Varying an antibody Fv against a phage ABA sandwich domain

The target is a phage ABA sandwich domain-containing protein, or possibly one domain of it. The site is a set of strands bearing aromatic, aliphatic and charged side chains, together with nearby loops and helices.

Target sequence: MNDQQLLELAAKAASMDPPFDKNGVFSAWVGTVEHGHWWDPLNDDGDALRLAVQLDLLIYSYSAEQKCVAKWFAEGFVVEYWHWNQSQGQGAAMRRAIVRAAAEIGKATP

Starting Fv: VH: QVQLQESGPGLVKPSETLSLTCTVSGFSISNYFWHWVRQAPGKGLEWLGVIDDGGLISYNTPFTSRLTISVDTSKNQFSLKLSSVTAADTAVYYCARDEEGYFGHWGQGTLVTVSS VL: EIVLTQSPDFQSVTPKEKVTITCRASWSVDNYLHWYQQKPDQSPKLLIKHTSELESGIPSRFSGSGSGTDFTLTINSLEAEDAATYYCQQGYTSPLTFGQGTKLEIK

A model of the two together, with the target as the first chain:
């Protein structure tokens, strides 16, 4: 699943407008016109945290085992791993776990 | 040299509680995820749930009302209780260590028969 | 829940020939697809992790490939000891699920 598909499902779970328009251009602005940004919880710590809080996710960080877990109340969970030789670090792994959990919730939302 | 060993009664009466313990040796139970998986005779593998000592607990949906998994770090053990059993719960029960979403270490398995 | 469908359910194969077993996922599991071998009265044994990574101690005649929803386990030169049941398993999301199994028999 590509990142645009993940973000579309995560936005659905959060009852947000779709984050991209029909042309694949960013369309979900958060904040004021002068002091905001495009919604992107894969790359923004604040967007990821707010998403996790809104969805009541349980977040686990296992630094020694280099894994991050996001769990939701329907017994569902996802795990992201990070390694020193990968393109993403621990923070990016946690943001991705949060977005993947949100996307799973979005898949289950009518 | 990680070893897992299931133990518990091999025969359980219908409506009672199936109780098993997995003893881990050669490795600390802390900071790993530990799973229960079962296999009915002649059937495939069925994931039951996972636990760690950090607070992660998750059960497969059909079992949420009957299944309890627990950990005792002082004994290096984790356990399974399945209440209100029927003949459909007759299976070989395996404990396993989570690696990265796959199971590199399994117990030998223990057959539990539910019969009156 | 992600359903894993293996093909074939059963295969009788001549020693030293190539065997291919497939696993299809009902939803993308990225590369979180793993393969196990199980002989009668034994625990499952990990062969391949993360689609294509050979587990330590497993003979190099075993290999895995695929991505997303379509995965393959290959045994390049079948040995008599490879008679067993093979399972795929996804670790992408809970509940963790297994394929229904593929039983290999040696002619």
């Amino acid at each position: 699943m590509n990142d645009q598909q993940l973000l579309e499902l995560a936005a659905k779970a959060a009852s947000m407008d779709p984050p991209f328009d029909k042309n694949g251009v960013f369309s979900a602005w958060v904040g004021t016109v002068e002091h905001g940004h495009w919604w992107d919880p894969l790359n923004d710590d604040g967007d990821a945290l707010r998403l996790a809080v809104q969805l009541d996710l349980l977040i686990y960080s296992y630094s020694a085992e280099q894994k991050c877990v996001a769990k939701w109340f329907a017994e569902g969970f996802v795990v992201e791993y990070w390694h020193w030789n990968q393109s993403q670090g621990q923070g990016a792994a946690m943001r991705r776990a949060i977005v993947r959990a949100a996307a799973e919730i979005g898949k289950a939302t009518p | 040299q990680v070893q897992l060993q299931e133990s518990g009664p091999g025969l359980v009466k219908p409506s009672e509680t199936l109780s098993l313990t997995c003893t881990v040796s050669g490795f600390s139970i802390s900071n790993y995820f530990w799973h229960w998986v079962r296999q009915a005779p002649g059937k495939g593998l069925e994931w039951l749930g996972v636990i760690d000592d950090g607070g992660l607990i998750s059960y497969n949906t059909p079992f949420t009302s009957r299944l309890t998994i627990s950990v005792d770090t002082s004994k290096n053990q984790f356990s399974l209780k399945l209440s209100s059993v029927t003949a459909a719960d007759t299976a070989v029960y395996y404990c396993a260590r989570d690696e990265e979403g796959y199971f590199g270490h399994w117990g030998q398995g223990t057959l539990v028969t539910v019969s009156s | 829940e992600i359903v894993l469908t293996q093909s074939p359910d059963f295969q009788s194969v001549t020693p030293k020939e190539k065997v291919t077993i497939t696993c299809r996922a009902s939803w993308s599991v990225d590369n979180y697809l793993h393969w196990y071998q199980q002989k009668p009265d034994q625990s499952p044994k990990l062969l391949i992790k993360h689609t294509s990574e050979l587990e330590s101690g497993i003979p190099s005649r075993f290999s895995g490939s695929g991505s997303g929803t379509d995965f393959t386990l290959t045994i390049n030169s079948l040995e008599a000891e490879d008679a067993a049941t093979y399972y795929c398993q996804q670790g992408y999301t809970s509940p963790l699920t297994f394929g229904q199994g593929t039983k290999l028999e040696i002619k």

Every structure and binding effect described here is a computer prediction, not a measurement. Numbering is sequential along each chain. Antibody residues are marked VH or VL, and unmarked residues are the target's. Each variant is made from and compared with the working design, the best one so far.

1. VH D to W at position 52, with VL W to E at position 27, is predicted to be tolerated. VH D52 hydrogen bonds to and rests against Y62, whereas the tryptophan lies on V69 and F77. VL E27 trades packing against M1 and K107 for a salt bridge to K107, but sits near the like-charged E104. These exchanges may roughly balance. The starting Fv remains the working design.

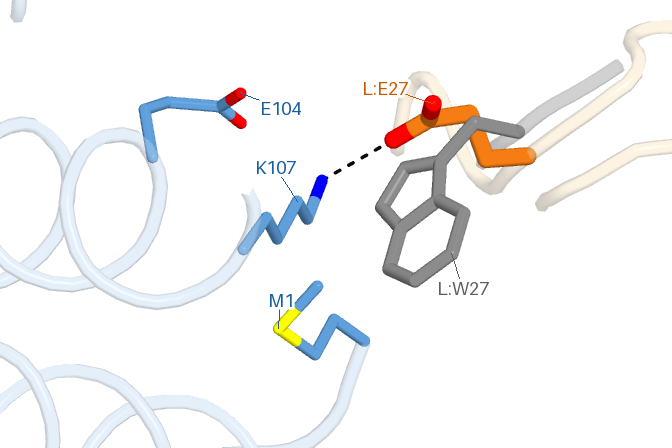
VL W to E at position 27 beside M1, E104 and K107, with the old side chain gray, the new one orange and target residues blue. In every panel, a dashed line is a polar contact in that particular model; the text follows the consensus of the predictions, so the two can differ.

2. VH F to Y at position 33, with VL Y to D at position 92, gives a large predicted loss. In the working design, VH F33 nestles against Y62, K67 and V69, while VL Y92 lies along R100. The variant cannot be placed reliably on the target, so no new contacts explain the loss. Neither mutation is kept.

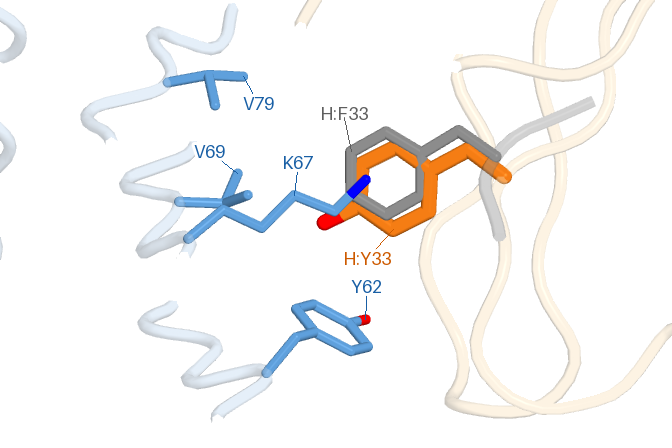
VH F to Y at position 33, with target Y62, K67, V69 and V79.

3. Two VH mutations, G to R at position 54 and G to K at position 55, bring a predicted gain. Of these CDR-H2 glycines, the first only grazes Y60 and the second hydrogen bonds to it through the backbone. Now VH R54 leans on Y62 and forms a salt bridge with E65, while VH K55 rests on Y60. Long side chains plausibly suit this surface because their hydrocarbon stems can cover tyrosine rings. Both enter the working design.

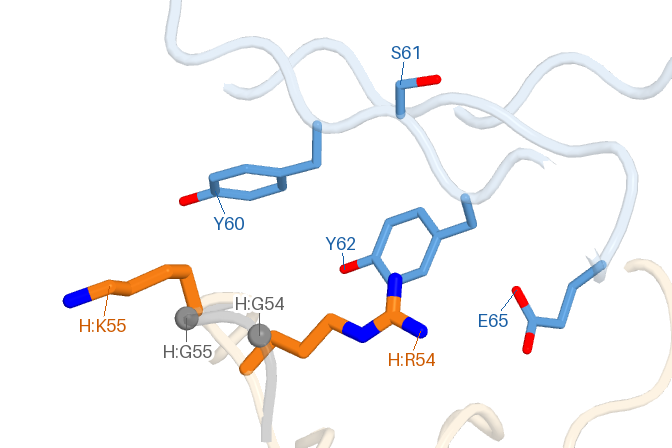
VH G to R at position 54 and G to K at position 55, with target Y60, Y62 and E65.

4. VH L to K at position 56, with VL S to I at position 28, is predicted to be severely damaging. VH L56 contacts Y60 and F77, and VL S28 hydrogen bonds to the backbone of M1. Lysine may bring an unwelcome charge between the rings, and isoleucine has no hydroxyl, but the variant's placement is too uncertain to check either idea. It is dropped.

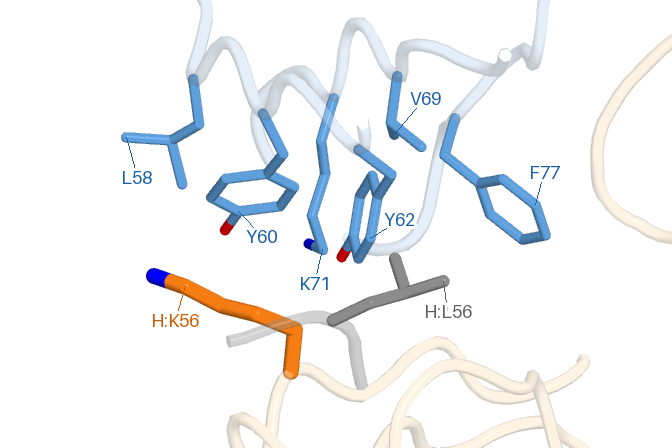
VH L to K at position 56, overlaid on the working design's pose, with target Y60, V69, K71 and F77.

5. In VL, S to G at position 28 and D to K at position 30 produce a large predicted loss. Both original CDR-L1 residues hydrogen bond to the backbone of M1. Removing one side chain and reversing the other's charge might release the target's amino terminus, though no dependable bound structure emerges to show this. The working design stands.

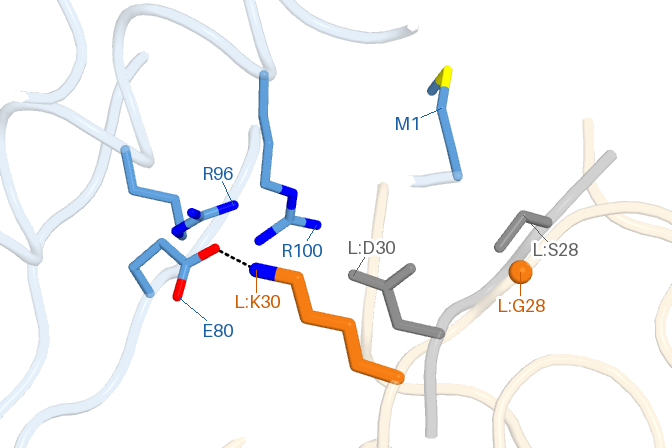
VL S to G at position 28 and D to K at position 30, with target M1, E80, R96 and R100.

6. In VH, N to G at position 31 and Y to W at position 32 are together predicted to be advantageous. VH N31 touches E65, whereas the glycine hydrogen bonds through its backbone to K67. Either ring at VH position 32 only brushes K67. Nearby, VH F33 now also reaches V79, although VH R54 loses its salt bridge. CDR-H1 may be settling more closely onto the strands. Both mutations are carried forward.

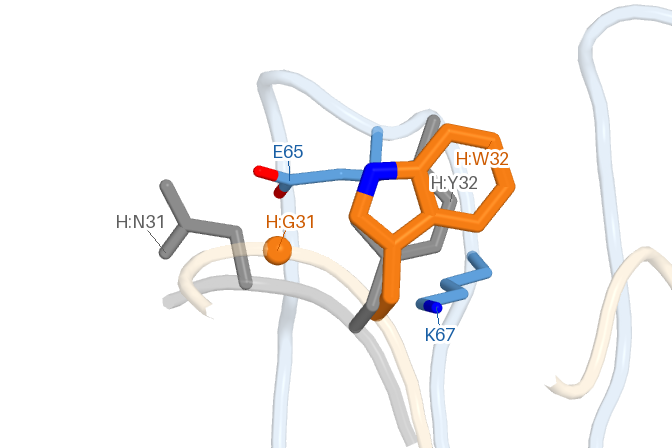
VH N to G at position 31 and Y to W at position 32, with target E65 and K67.

7. VH V to I at position 50, with VL L to Y at position 96, yields a predicted gain. The larger isoleucine keeps the valine's contact with F77, and VL Y96 reaches that same ring where leucine had no consistent partner. VL S94 adds contact with G76, while the VH R54 salt bridge and the packing of VL Y32 against Y81 return. Enclosing the hydrophobic F77 more fully probably helps. The pair joins the working design.

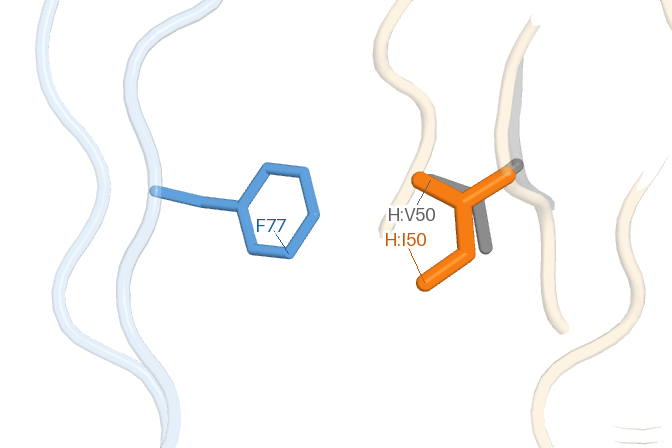
VH V to I at position 50, with target F77.

8. VH I to V at position 50, with VL W to Q at position 27, is a predicted loss. Valine still meets F77, and VL Q27 replaces packing against K107 with a hydrogen bond. VH L56 slips off K71, and VL S94 off G76. A looser fit around F77 is plausible, but the glutamine could also contribute. VH I50 and VL W27 stay.

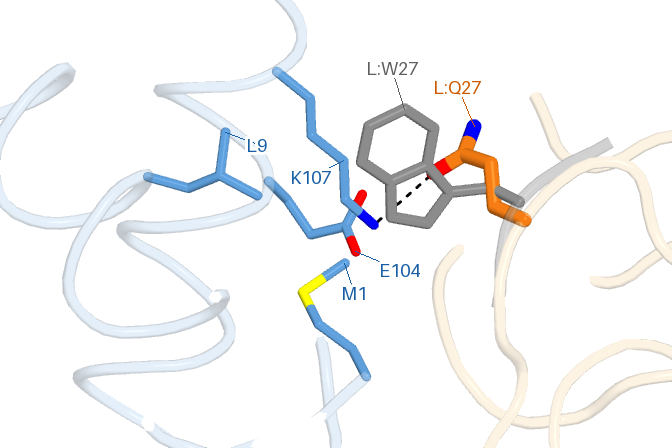
VL W to Q at position 27, with target M1, L9, E104 and K107.

9. VH S to N at position 58, with VL Y to D at position 92, is predicted to be strongly damaging. The asparagine still touches F77 but lacks the serine's hydrogen bond to the E75 backbone, and VH Y59 and VH T64 also lose E75. VL D92 exchanges ring packing against R100 for a salt bridge. That charge pair apparently cannot offset what is lost, and the variant is set aside.

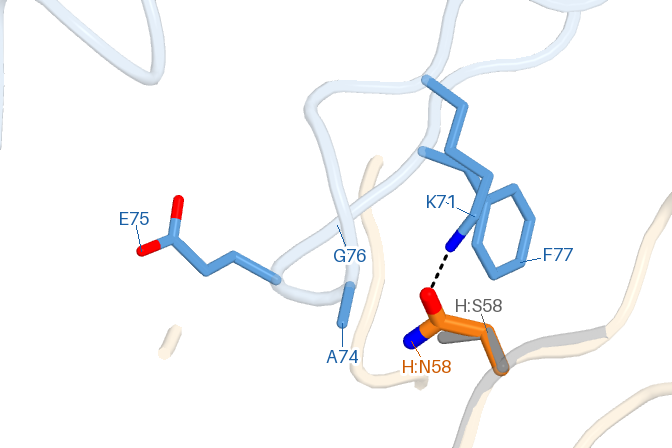
VH S to N at position 58, with target K71, E75, G76 and F77.

10. VH E to H at position 100, with VL Y to N at position 92, leads to a large predicted loss. Histidine rests against Y81 as glutamate did. VL N92 adds a side-chain hydrogen bond to R100 but gives up the tyrosine's packing, and VH L56 parts from K71 and F77. Arginine's flat guanidinium group may be better served here by a ring than by a small polar partner. Neither mutation is retained.

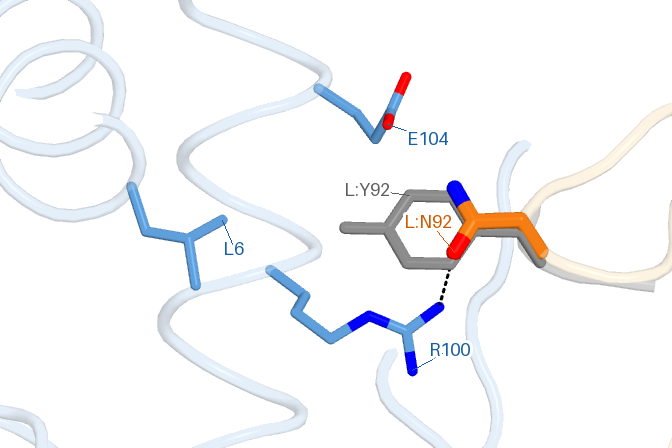
VL Y to N at position 92, with target L6, R100 and E104.

11. VH S to R at position 58, with VL Y to R at position 32, is predicted to be very damaging. VH R58 lies against E75 and F77 without the serine's hydrogen bond. VL R32 leaves Y81 to bond with the V79 backbone and pair with E80, bringing its charge close to R100. The missing serine bond, repulsion from R100, or both could be responsible. The working design is unchanged.

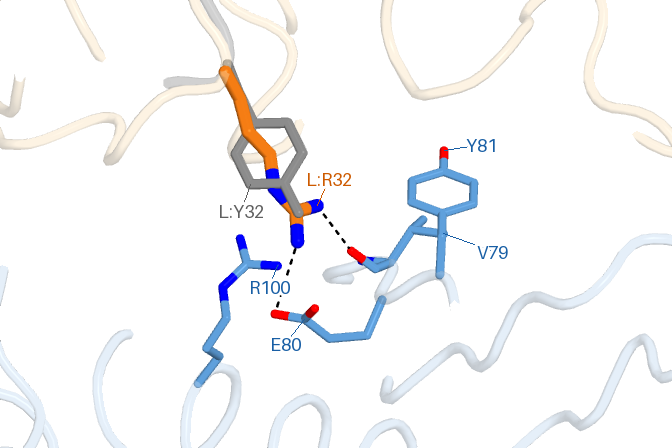
VL Y to R at position 32, with target V79, E80, Y81 and R100.

12. In VL, W to E at position 27 and Y to L at position 32 are predicted to be neutral. The glutamate swaps packing against K107 for a salt bridge, again near E104, and the leucine touches W84 instead of Y81. VH R54 loses its salt bridge to E65. Neither VL ring seems essential, but with no predicted gain, the mutations are not adopted.

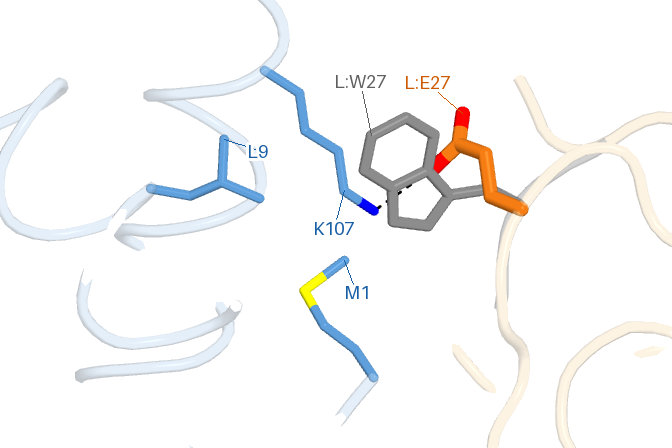
VL W to E at position 27, with target M1, L9 and K107.

13. In VH, F to V at position 33 and E to Y at position 100 cause a large predicted loss. The valine keeps Y62 and K67 but no longer reaches V69 or V79. VH Y100 retains Y81 and adds E65, while VH G31, VH R54 and VH K55 lose their links to K67, E65 and Y60, respectively. Uncovering the target's valines and disturbing these loops may outweigh the new contacts. The variant is discarded.

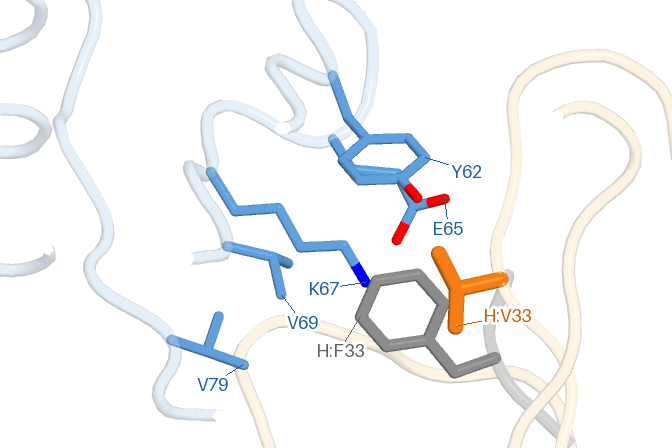
VH F to V at position 33, with target Y62, E65, K67, V69 and V79.

14. VH Y to V at position 59, with VL Y to Q at position 32, leaves predicted binding about the same. VH position 59 hydrogen bonds to E75 through its backbone in both designs, which probably explains why its side chain can change. VL Q32 gives up Y81 and only skims R100, again suggesting that this tyrosine is dispensable. Neither mutation is carried forward.

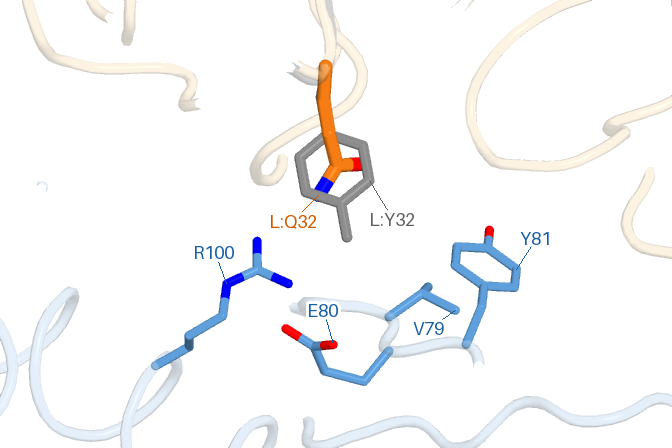
VL Y to Q at position 32, with target V79, E80, Y81 and R100.

15. VH G to L at position 101, with VL D to W at position 30, is predicted to be damaging. The leucine meets V79 and Y81, but the glycine's backbone hydrogen bond to Y81 passes to VH E99, and VL Y32 loses Y81. VL W30 forfeits the aspartate's bond to the M1 backbone and scarcely reaches R96. Crowding near Y81 or release of M1 could explain the loss. Both mutations are left out.

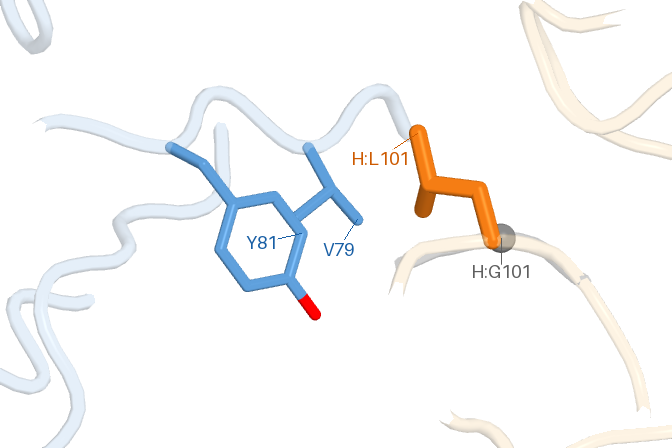
VH G to L at position 101, with target V79 and Y81.

The best design overall is variant 7, which combines VH G31, VH W32, VH I50, VH R54, VH K55 and VL Y96. It shows a large predicted gain over the start, and its interface is modelled with confidence.

Final Fv: VH: QVQLQESGPGLVKPSETLSLTCTVSGFSISGWFWHWVRQAPGKGLEWLGIIDDRKLISYNTPFTSRLTISVDTSKNQFSLKLSSVTAADTAVYYCARDEEGYFGHWGQGTLVTVSS VL: EIVLTQSPDFQSVTPKEKVTITCRASWSVDNYLHWYQQKPDQSPKLLIKHTSELESGIPSRFSGSGSGTDFTLTINSLEAEDAATYYCQQGYTSPYTFGQGTKLEIK

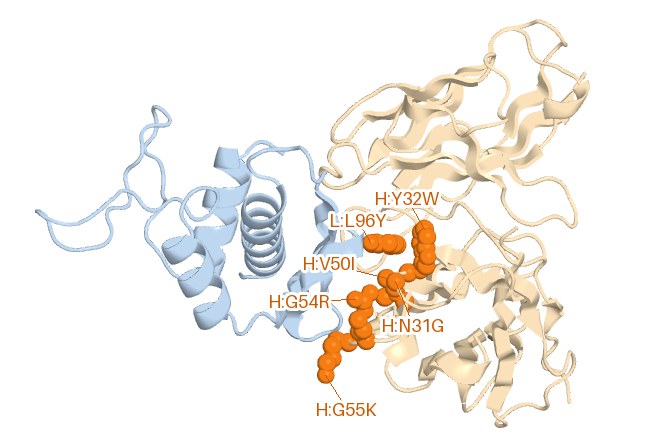
The final complex, with the target pale blue, the Fv pale orange and side chains that differ from the start as orange spheres.

The predictions favor a binder that covers the hydrophobic side chains on the target's strands. VH W47, VH I50, VH L56 and VL Y96 surround F77 with aliphatic and aromatic groups, while VH F33 spans Y62, K67, V69 and V79. They also favor long, basic residues at VH positions 54 and 55 beside Y62 and Y60, and glycine with tryptophan at VH positions 31 and 32. Elsewhere, the preferred designs keep a small hydroxyl at VH position 58 for the E75 backbone, a tyrosine at VL position 92 against R100, and short hydrogen-bonding side chains at VL positions 28 and 30 for M1.

There appears to be some freedom at VL positions 27 and 32 and VH positions 52 and 59. The predictions disfavor variants that replace VH F33, put a charge at VH position 56, enlarge VH S58 or VH G101, or trade the VL Y92 ring for a small polar group, even when a new salt bridge forms. Because mutations come in pairs throughout, each preference at a single position remains an inference.